A tryptophan on a β-strand, with a phenylalanine and a tyrosine nearby, marks the site considered here on ADP-ribosylation factor-like protein 11 from Protostomia. The binder is a 63-residue minibinder that meets it with two helices. All structures and binding outcomes below come from predictions of the interface, and none is measured.

Target sequence: MGSTFSKRLQSLIESLPFFQTLHITMVGLDSAGKTTALYRLKFGQYINTLPTIGFNCEKIKFDFRKSKKLHYFQGVSFTIWDIGGQDKLRPLWIPYTRCTDGIIFMVDSVDDDRFEEARIELMRTLKFPQNAQVPVLIFANKHDLPNSKTPDEITQALGLNDLNGKHLWHIQSCCSITGDDLEDGLEHLYEMILERRRMQKLQPNNQFHHLSNHNHSNHHGKRKR

Starting binder: SEAERRLRRSERTVDRRGIALARLFLRVGNQEPADPADLARLRRLNGVYLAAYDIREEDARRV

Predicted starting complex, target first:
Amino acid sequence: MGSTFSKRLQSLIESLPFFQTLHITMVGLDSAGKTTALYRLKFGQYINTLPTIGFNCEKIKFDFRKSKKLHYFQGVSFTIWDIGGQDKLRPLWIPYTRCTDGIIFMVDSVDDDRFEEARIELMRTLKFPQNAQVPVLIFANKHDLPNSKTPDEITQALGLNDLNGKHLWHIQSCCSITGDDLEDGLEHLYEMILERRRMQKLQPNNQFHHLSNHNHSNHHGKRKR
Amino acid sequence: SEAERRLRRSERTVDRRGIALARLFLRVGNQEPADPADLARLRRLNGVYLAAYDIREEDARRV
């Protein structure tokens, strides 16, 4: 009874555009690889491009239901606002993060001369009241290059452990050119967004007791389930 | 100091326009397809926001 009918129903569900829409803001310094990452994600996925308005915005759909790591994930549509990283353009980060479900912060893992600048801008963005408790995905990009810094080194340089108890966060080594580690990072971001929503439903005063117990082992690059 | 007062006034003005811009971003991002009228309004409001920071359109196109 269930086998043939279940296969037809599963095929229908997988073909339907049942995607939860999440609004993501991608920021980071100039030359960190934001546009390359967005292009790579767009290339490998179903994409509904919004017209250009002086910045990049892409709608990218993922079906995490096929991931062996994510037993209950449904399809998700990320609307990703790729915001200019040059100093002059950083005022745009304010309005673009105002209603965001998650922030992606792109970091050039080789350019350690600018880690302090990146730290300042990241923490400034997270201090805006509208970004309280917003999940943060840090992409440690260009990890394939010689002299790239490790996730642990970048965690220290950006002060990411100061976010414990304030924001769910995850650091993901990636290479925008190959693209594979980008989707893994987005899966973690999706999980953090769902977890934040669950915690807000249970604790409307925005207290995250479980955040202090996250060891953030994913940033070691050796994490296995 | 006078410089601090000028900065606070500028930040408040930008914040109000930033709120309106953020609401429109959310609206457009929830649309499939995006409403052309909302897109046109988004372009105009973004232009006003850029002008408030003395950001030239040619500089913003490099985003």
């Amino acid at each position: 009874m269930g086998s043939t009918f279940s296969k037809r129903l599963q095929s229908l569900i997988e073909s339907l555009p049942f995607f939860q829409t999440l609004h993501i803001t991608m920021v980071g310094l100039d030359s960190a690889g934001k546009t390359t990452a967005l292009y790579r994600l767009k290339f490998g996925q179903y994409i509904n491009t919004l017209p250009t308005i002086g910045f990049n915005c892409e709608k990218i759909k993922f079906d995490f239901r096929k991931s062996k790591k994510l037993h209950y994930f449904q399809g998700v549509s990320f609307t990703i606002w790729d915001i200019g990283g040059q100093d002059k353009l950083r005022p745009l980060w304010i309005p673009y993060t105002r209603c965001t479900d998650g922030i992606i912060f792109m970091v050039d893992s080789v350019d350690d001369d600018r880690f302090e600048e990146a730290r300042i801008e990241l923490m400034r963005t997270l201090k805006f009241p509208q970004n309280a408790q917003v999940p943060v995905l840090i992409f440690a990009n260009k990890h394939d290059l010689p002299n790239s810094k490790t996730p642990d080194e970048i965690t220290q340089a950006l002060g990411l452990n100061d976010l414990n108890g304030k924001h769910l966060w995850h650091i993901q080594s990636c290479c925008s050119i190959t693209g594979d580690d980008l989707e893994d990072g987005l899966e973690h971001l999706y999980e953090m967004i769902l977890e934040r929503r669950r915690m807000q439903k249970l604790q409307p005063n925005n207290q995250f007791h479980h955040l202090s117990n996250h060891n953030h082992s994913n940033h070691h690059g050796k994490r296995k389930r | 100091s006078e410089a601090e007062r000028r900065l606070r006034r500028s930040e408040r003005t930008v914040d109000r326009r930033g709120i309106a811009l953020a609401r429109l971003f959310l609206r457009v991002g929830n649309q499939e397809p995006a409403d052309p009228a909302d897109l046109a309004r988004l372009r105009r409001l973004n232009g006003v926001y850029l002008a408030a920071y003395d950001i030239r359109e040619e500089d913003a196109r490099r985003v």

The starting binder is the first lead, and each mutant is built on the current lead and compared with it.

Ala22Leu + Phe25Tyr is predicted to be deleterious. In the lead's first helix, Ala22 rests against the target's Arg98, and Phe25 against its Trp81 and Tyr96. The mutant cannot be placed with confidence. Leucine may crowd the interface, or the tyrosine hydroxyl may suit the aromatic patch poorly, but the pair cannot be separated.

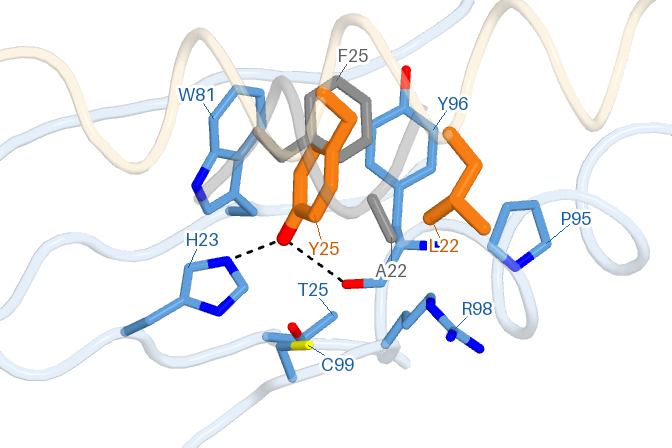
Ala22Leu + Phe25Tyr near target Trp81, Tyr96 and Arg98, with old side chains gray, new ones orange and target residues blue. The close-ups each come from a single predicted structure, whose polar contacts are dashed; the description keeps to bonds found in a majority of the models.

With Asn46Asp, the modelled interaction gets weaker. Asn46, on the second helix, touches target Phe55 and hydrogen-bonds to target Tyr96 and the Ile53 backbone. Aspartate gives no reliable pose. It has nearly the same shape, so the likely cost is a lost hydrogen-bond donor and a charge beside aromatic rings.

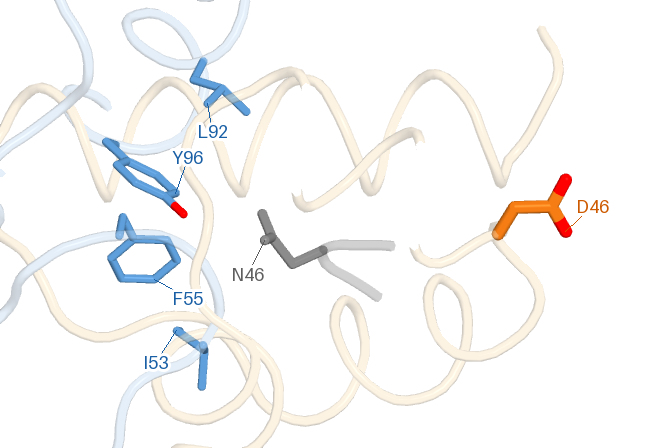
Asn46Asp overlaid on the lead's pose, near target Ile53, Phe55 and Tyr96.

Phe25Arg + Asn46Asp is inferior by the score. Both original residues contact target Tyr96, and with both charged, the binder's position is uncertain. Arginine seems a poor substitute for a ring against target Trp81, but Asn46Asp is already unfavorable alone.

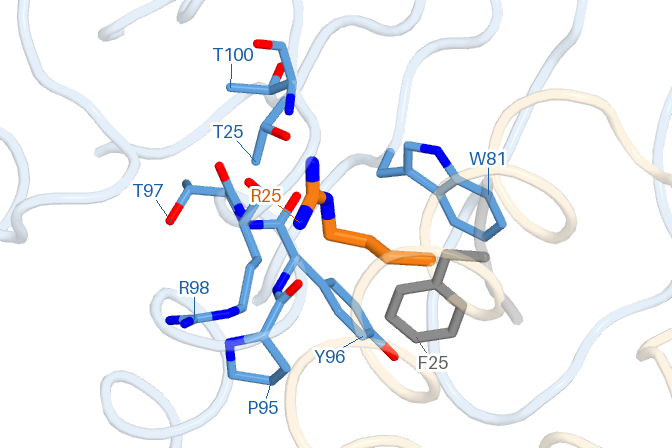
Phe25Arg overlaid on the lead's pose, near target Trp81, Tyr96 and Arg98.

Ala22Gly + Asp59Arg is predicted to be strongly beneficial and becomes the current lead. Position 22 gives up its packing on target Arg98 and only grazes Pro95. Position 59, on the second helix, loses its salt bridge to target Lys88 and finds no lasting partner.

The binder also shifts. Its Phe25 reaches target Thr100, Val28 meets target Trp81, and Glu32 lies against target Lys59 in place of bridging to Lys61. Binder Ile19 leaves target Arg98, and Asn46 loses its bond to the target backbone. The gain plausibly comes from this reseating, though neither mutation can be credited alone.

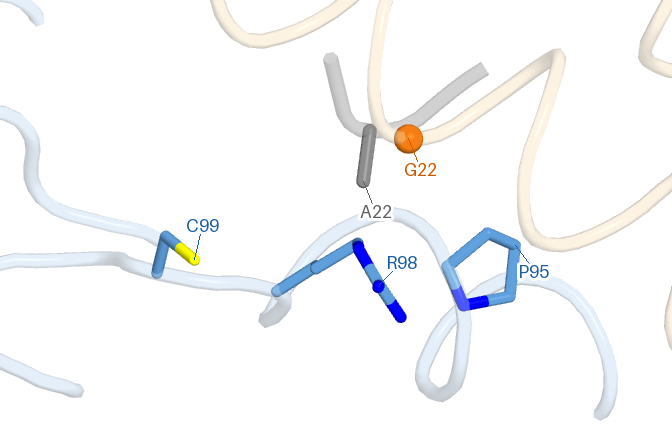
Ala22Gly beside target Pro95, Arg98 and Cys99.

Val28Trp weakens the modelled interaction. Valine on the first helix touches target Trp81. Tryptophan keeps that contact and adds target Cys57, but binder Glu32 comes away from target Lys59. The larger ring may disturb the adjoining loop by more than its extra packing repays.

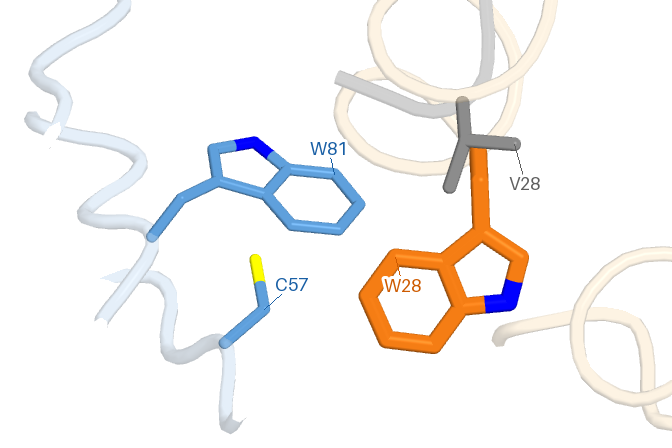
Val28Trp beside target Cys57 and Trp81.

Asp15Pro + Asn46Phe is far inferior by the score. Asp15, initially paired with target Arg98, has no stable contact in the current lead, whereas Asn46 lies against target Leu92 and hydrogen-bonds to Tyr96. No dependable pose emerges. Proline could distort the first helix, and phenylalanine adds bulk while being unable to make the hydrogen bond.

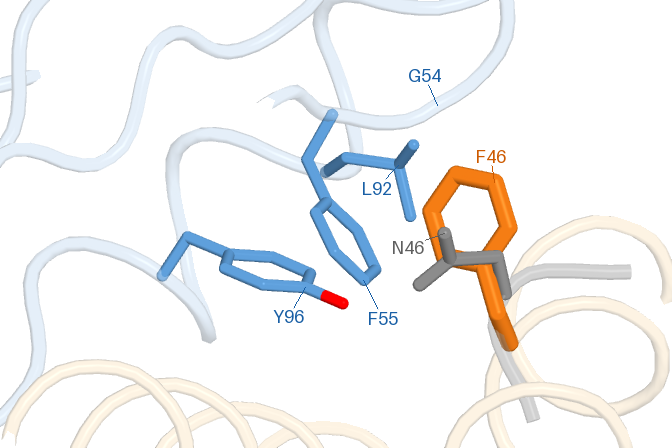
Asn46Phe overlaid on the lead's pose, near target Phe55, Leu92 and Tyr96.

For Leu21Phe + Leu50Phe, the prediction is strongly deleterious. Leu21 on the first helix covers target Pro95 and Tyr96, and Leu50 on the second covers target Pro91 and Leu92. The mutant's placement is unresolved. Both positions stay hydrophobic, which suggests that at least one has no room for a rigid ring.

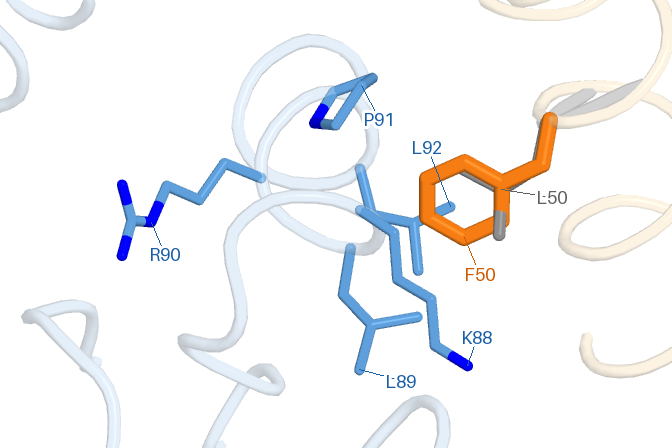
Leu50Phe overlaid on the lead's pose, near target Leu89, Pro91 and Leu92.

Leu42Met is superior by the score and is carried forward as the current lead. From the second helix, methionine touches the same target rings as leucine: Phe55, Trp81 and Tyr96. Elsewhere, binder Phe25 gains target His23 and Cys99, and Ile19 returns to target Arg98, while binder Tyr49 loses target Leu92 and a hydrogen bond to the Pro91 backbone. The flexible, unbranched side chain, with its polarizable sulfur, may fit the rings better and let the first helix settle.

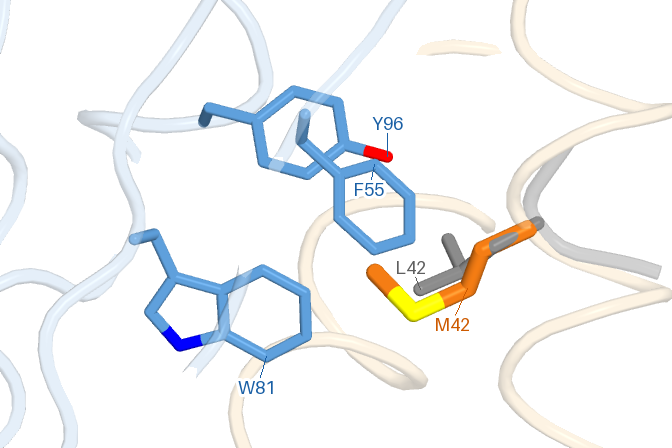
Leu42Met among target Phe55, Trp81 and Tyr96.

The modelled interaction gets weaker with Gly29His + Tyr53Val. Gly29, near the end of the first helix, makes backbone hydrogen bonds to target Lys59 and Thr79. Histidine exchanges these for packing and a backbone bond at target His23. Valine at 53, on the second helix, still touches target Pro91 as tyrosine did. Binder Glu32 gains a salt bridge to target Lys59, but the contacts Ile19 and Phe25 gained with Met42 disappear. Position 29 is the likelier cause, although the mutations are confounded.

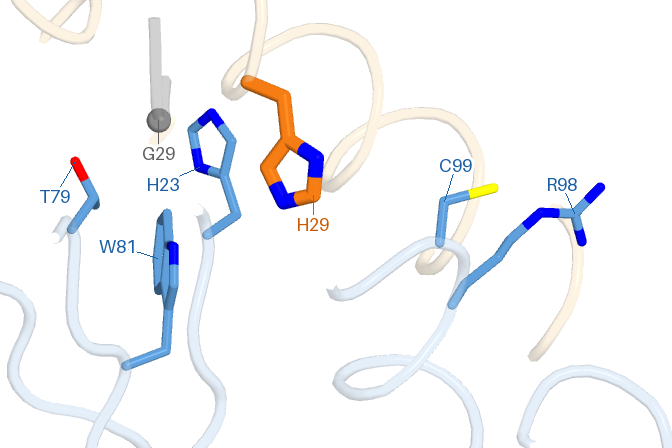
Gly29His near target His23, Thr79 and Trp81.

Glu32Leu is predicted to be highly deleterious. In the current lead, this loop glutamate lies along target Lys59 and again forms a salt bridge with target Lys61. Leucine leaves the complex without a trustworthy pose, probably because it cannot offer the lysines an opposite charge.

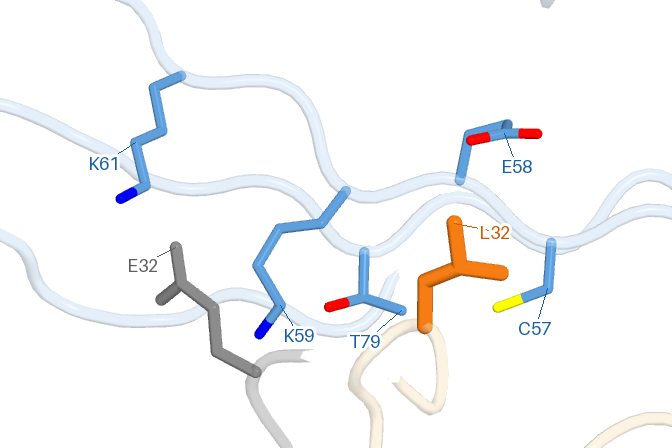
Glu32Leu overlaid on the lead's pose, near target Lys59 and Lys61.

Met42Arg makes the modelled interaction much weaker. Methionine sits among target Phe55, Trp81 and Tyr96, and with arginine no convincing arrangement is found. Arginine is also long and flexible, but its charged tip is presumably costly to bury where leucine and methionine both fit.

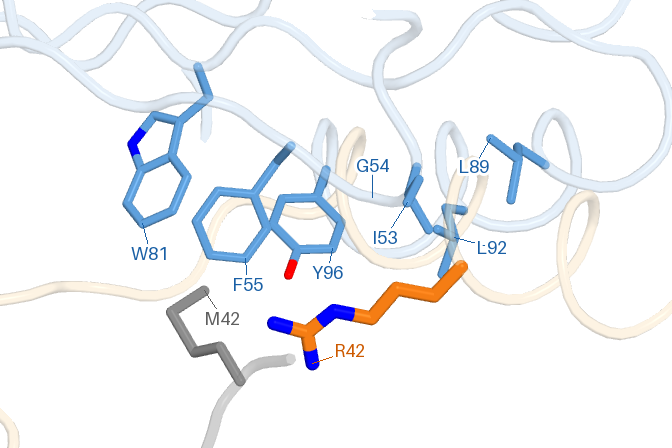
Met42Arg overlaid on the lead's pose, among target Phe55, Trp81 and Tyr96.

By the score, Gly29Ala is far inferior. Alanine touches target His23 and Trp81 and makes a backbone bond to His23, but glycine's bonds to target Lys59 and Thr79 are gone. As with histidine, binder Ile19 and Phe25 lose contacts, while Tyr49 regains its earlier ones. Even a methyl group appears to keep this backbone from its partners on the target's strands. The contacts do not explain why the histidine-containing mutant suffers less.

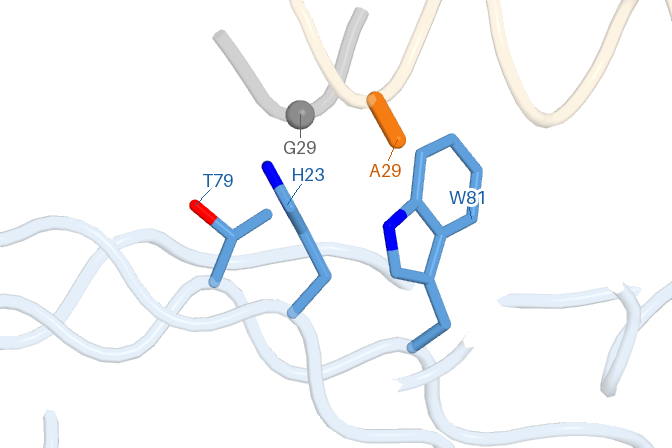
Gly29Ala near target His23, Thr79 and Trp81.

Asn30Phe + Asn46Leu is predicted to be very deleterious. Asn30, on the first helix, hydrogen-bonds to target His23, as Asn46 does to target Tyr96. Neither replacement side chain can do so, and the pose becomes uncertain. Leucine is close to asparagine in size, hinting that polarity matters, though either mutation could be responsible.

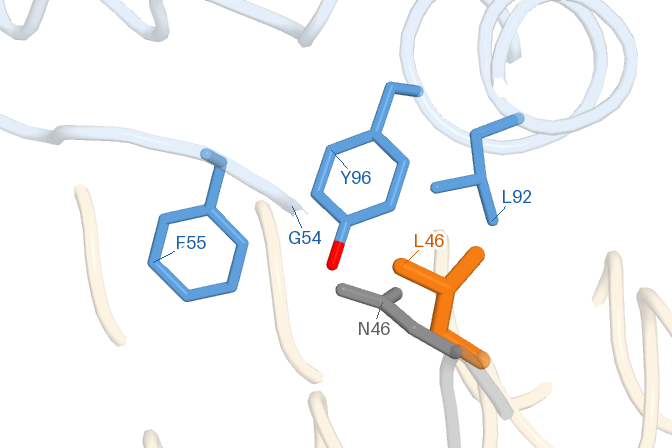
Asn46Leu overlaid on the lead's pose, near target Phe55, Leu92 and Tyr96.

Gly18Ser + Ile19Trp greatly weakens the modelled interaction. Both lie on the first helix, and serine, like glycine, only brushes the target. Where isoleucine touches target Arg98, tryptophan also reaches Ile94, Pro95 and Phe128. However, the binder moves, its Leu21 trading target Pro95 for Leu92 and its Phe25 leaving target His23 and Cys99. The added surface seems to come at the expense of the central fit.

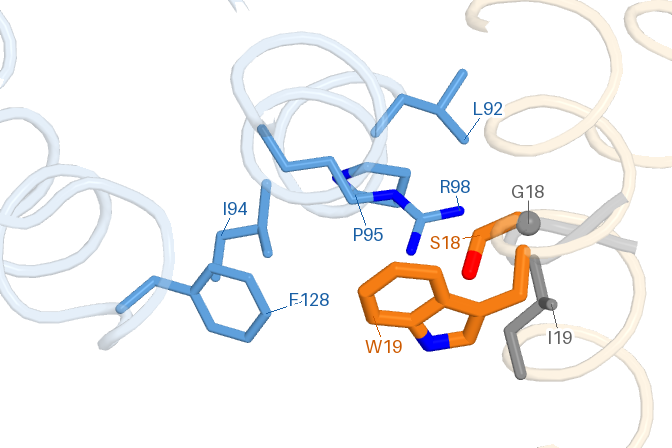
Gly18Ser + Ile19Trp near target Ile94, Pro95, Arg98 and Phe128, with the previous binder overlaid on the new pose.

Glu32Gln + Arg43Met is much inferior by the score. Glutamine keeps the shape of Glu32 but lacks the charge that pairs with target Lys61, and methionine replaces a second-helix arginine lying against target Phe55. The mutant has no well-defined pose. The result agrees with Glu32Leu in suggesting a need for the charge, but Arg43Met may contribute.

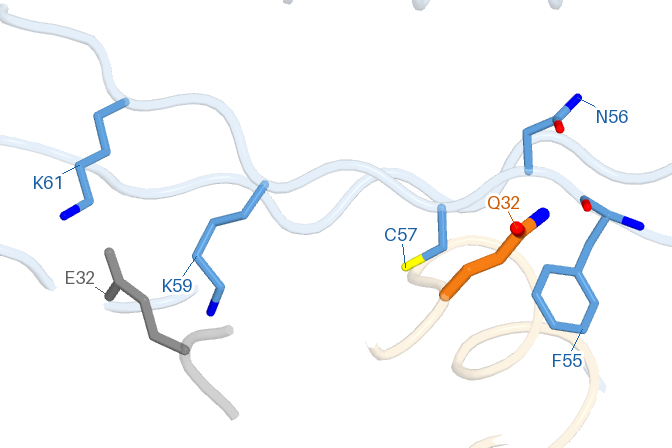
Glu32Gln overlaid on the lead's pose, near target Lys59 and Lys61.

The best design overall is Ala22Gly + Leu42Met + Asp59Arg. It is far superior to the starting binder by the score, and its predicted interface is confident.

Final binder: SEAERRLRRSERTVDRRGIALGRLFLRVGNQEPADPADLARMRRLNGVYLAAYDIREERARRV

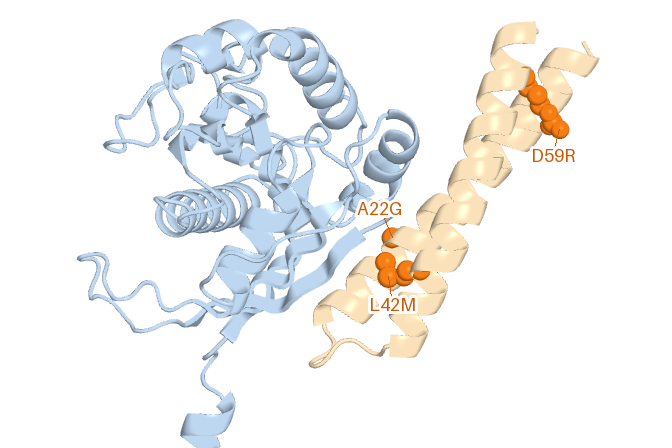
The final complex, with the target pale blue, the binder pale orange and side chains that differ from the start as orange spheres.

The predictions favor a binder that covers target Phe55, Trp81 and Tyr96 with well-fitted nonpolar side chains: methionine in preference to leucine at 42, supported by Phe25, Val28 and Leu39. Binder Leu21, Tyr49, Leu50 and Tyr53 extend this surface over the target helix bearing Pro91, Leu92 and Pro95. Gly22 and Arg59 are favored as a pair.

Around this core, the predictions favor glycine at 29 for backbone bonding to target Lys59 and Thr79, glutamate at 32 beside the target's lysines, and a neutral amide at 46 for target Tyr96. Asn30, facing target His23, is retained on less direct evidence. The changes to avoid are charge at 42 or 46, a side chain at 29, loss of the acid at 32, and large rings that add local contacts while disturbing those of their neighbors.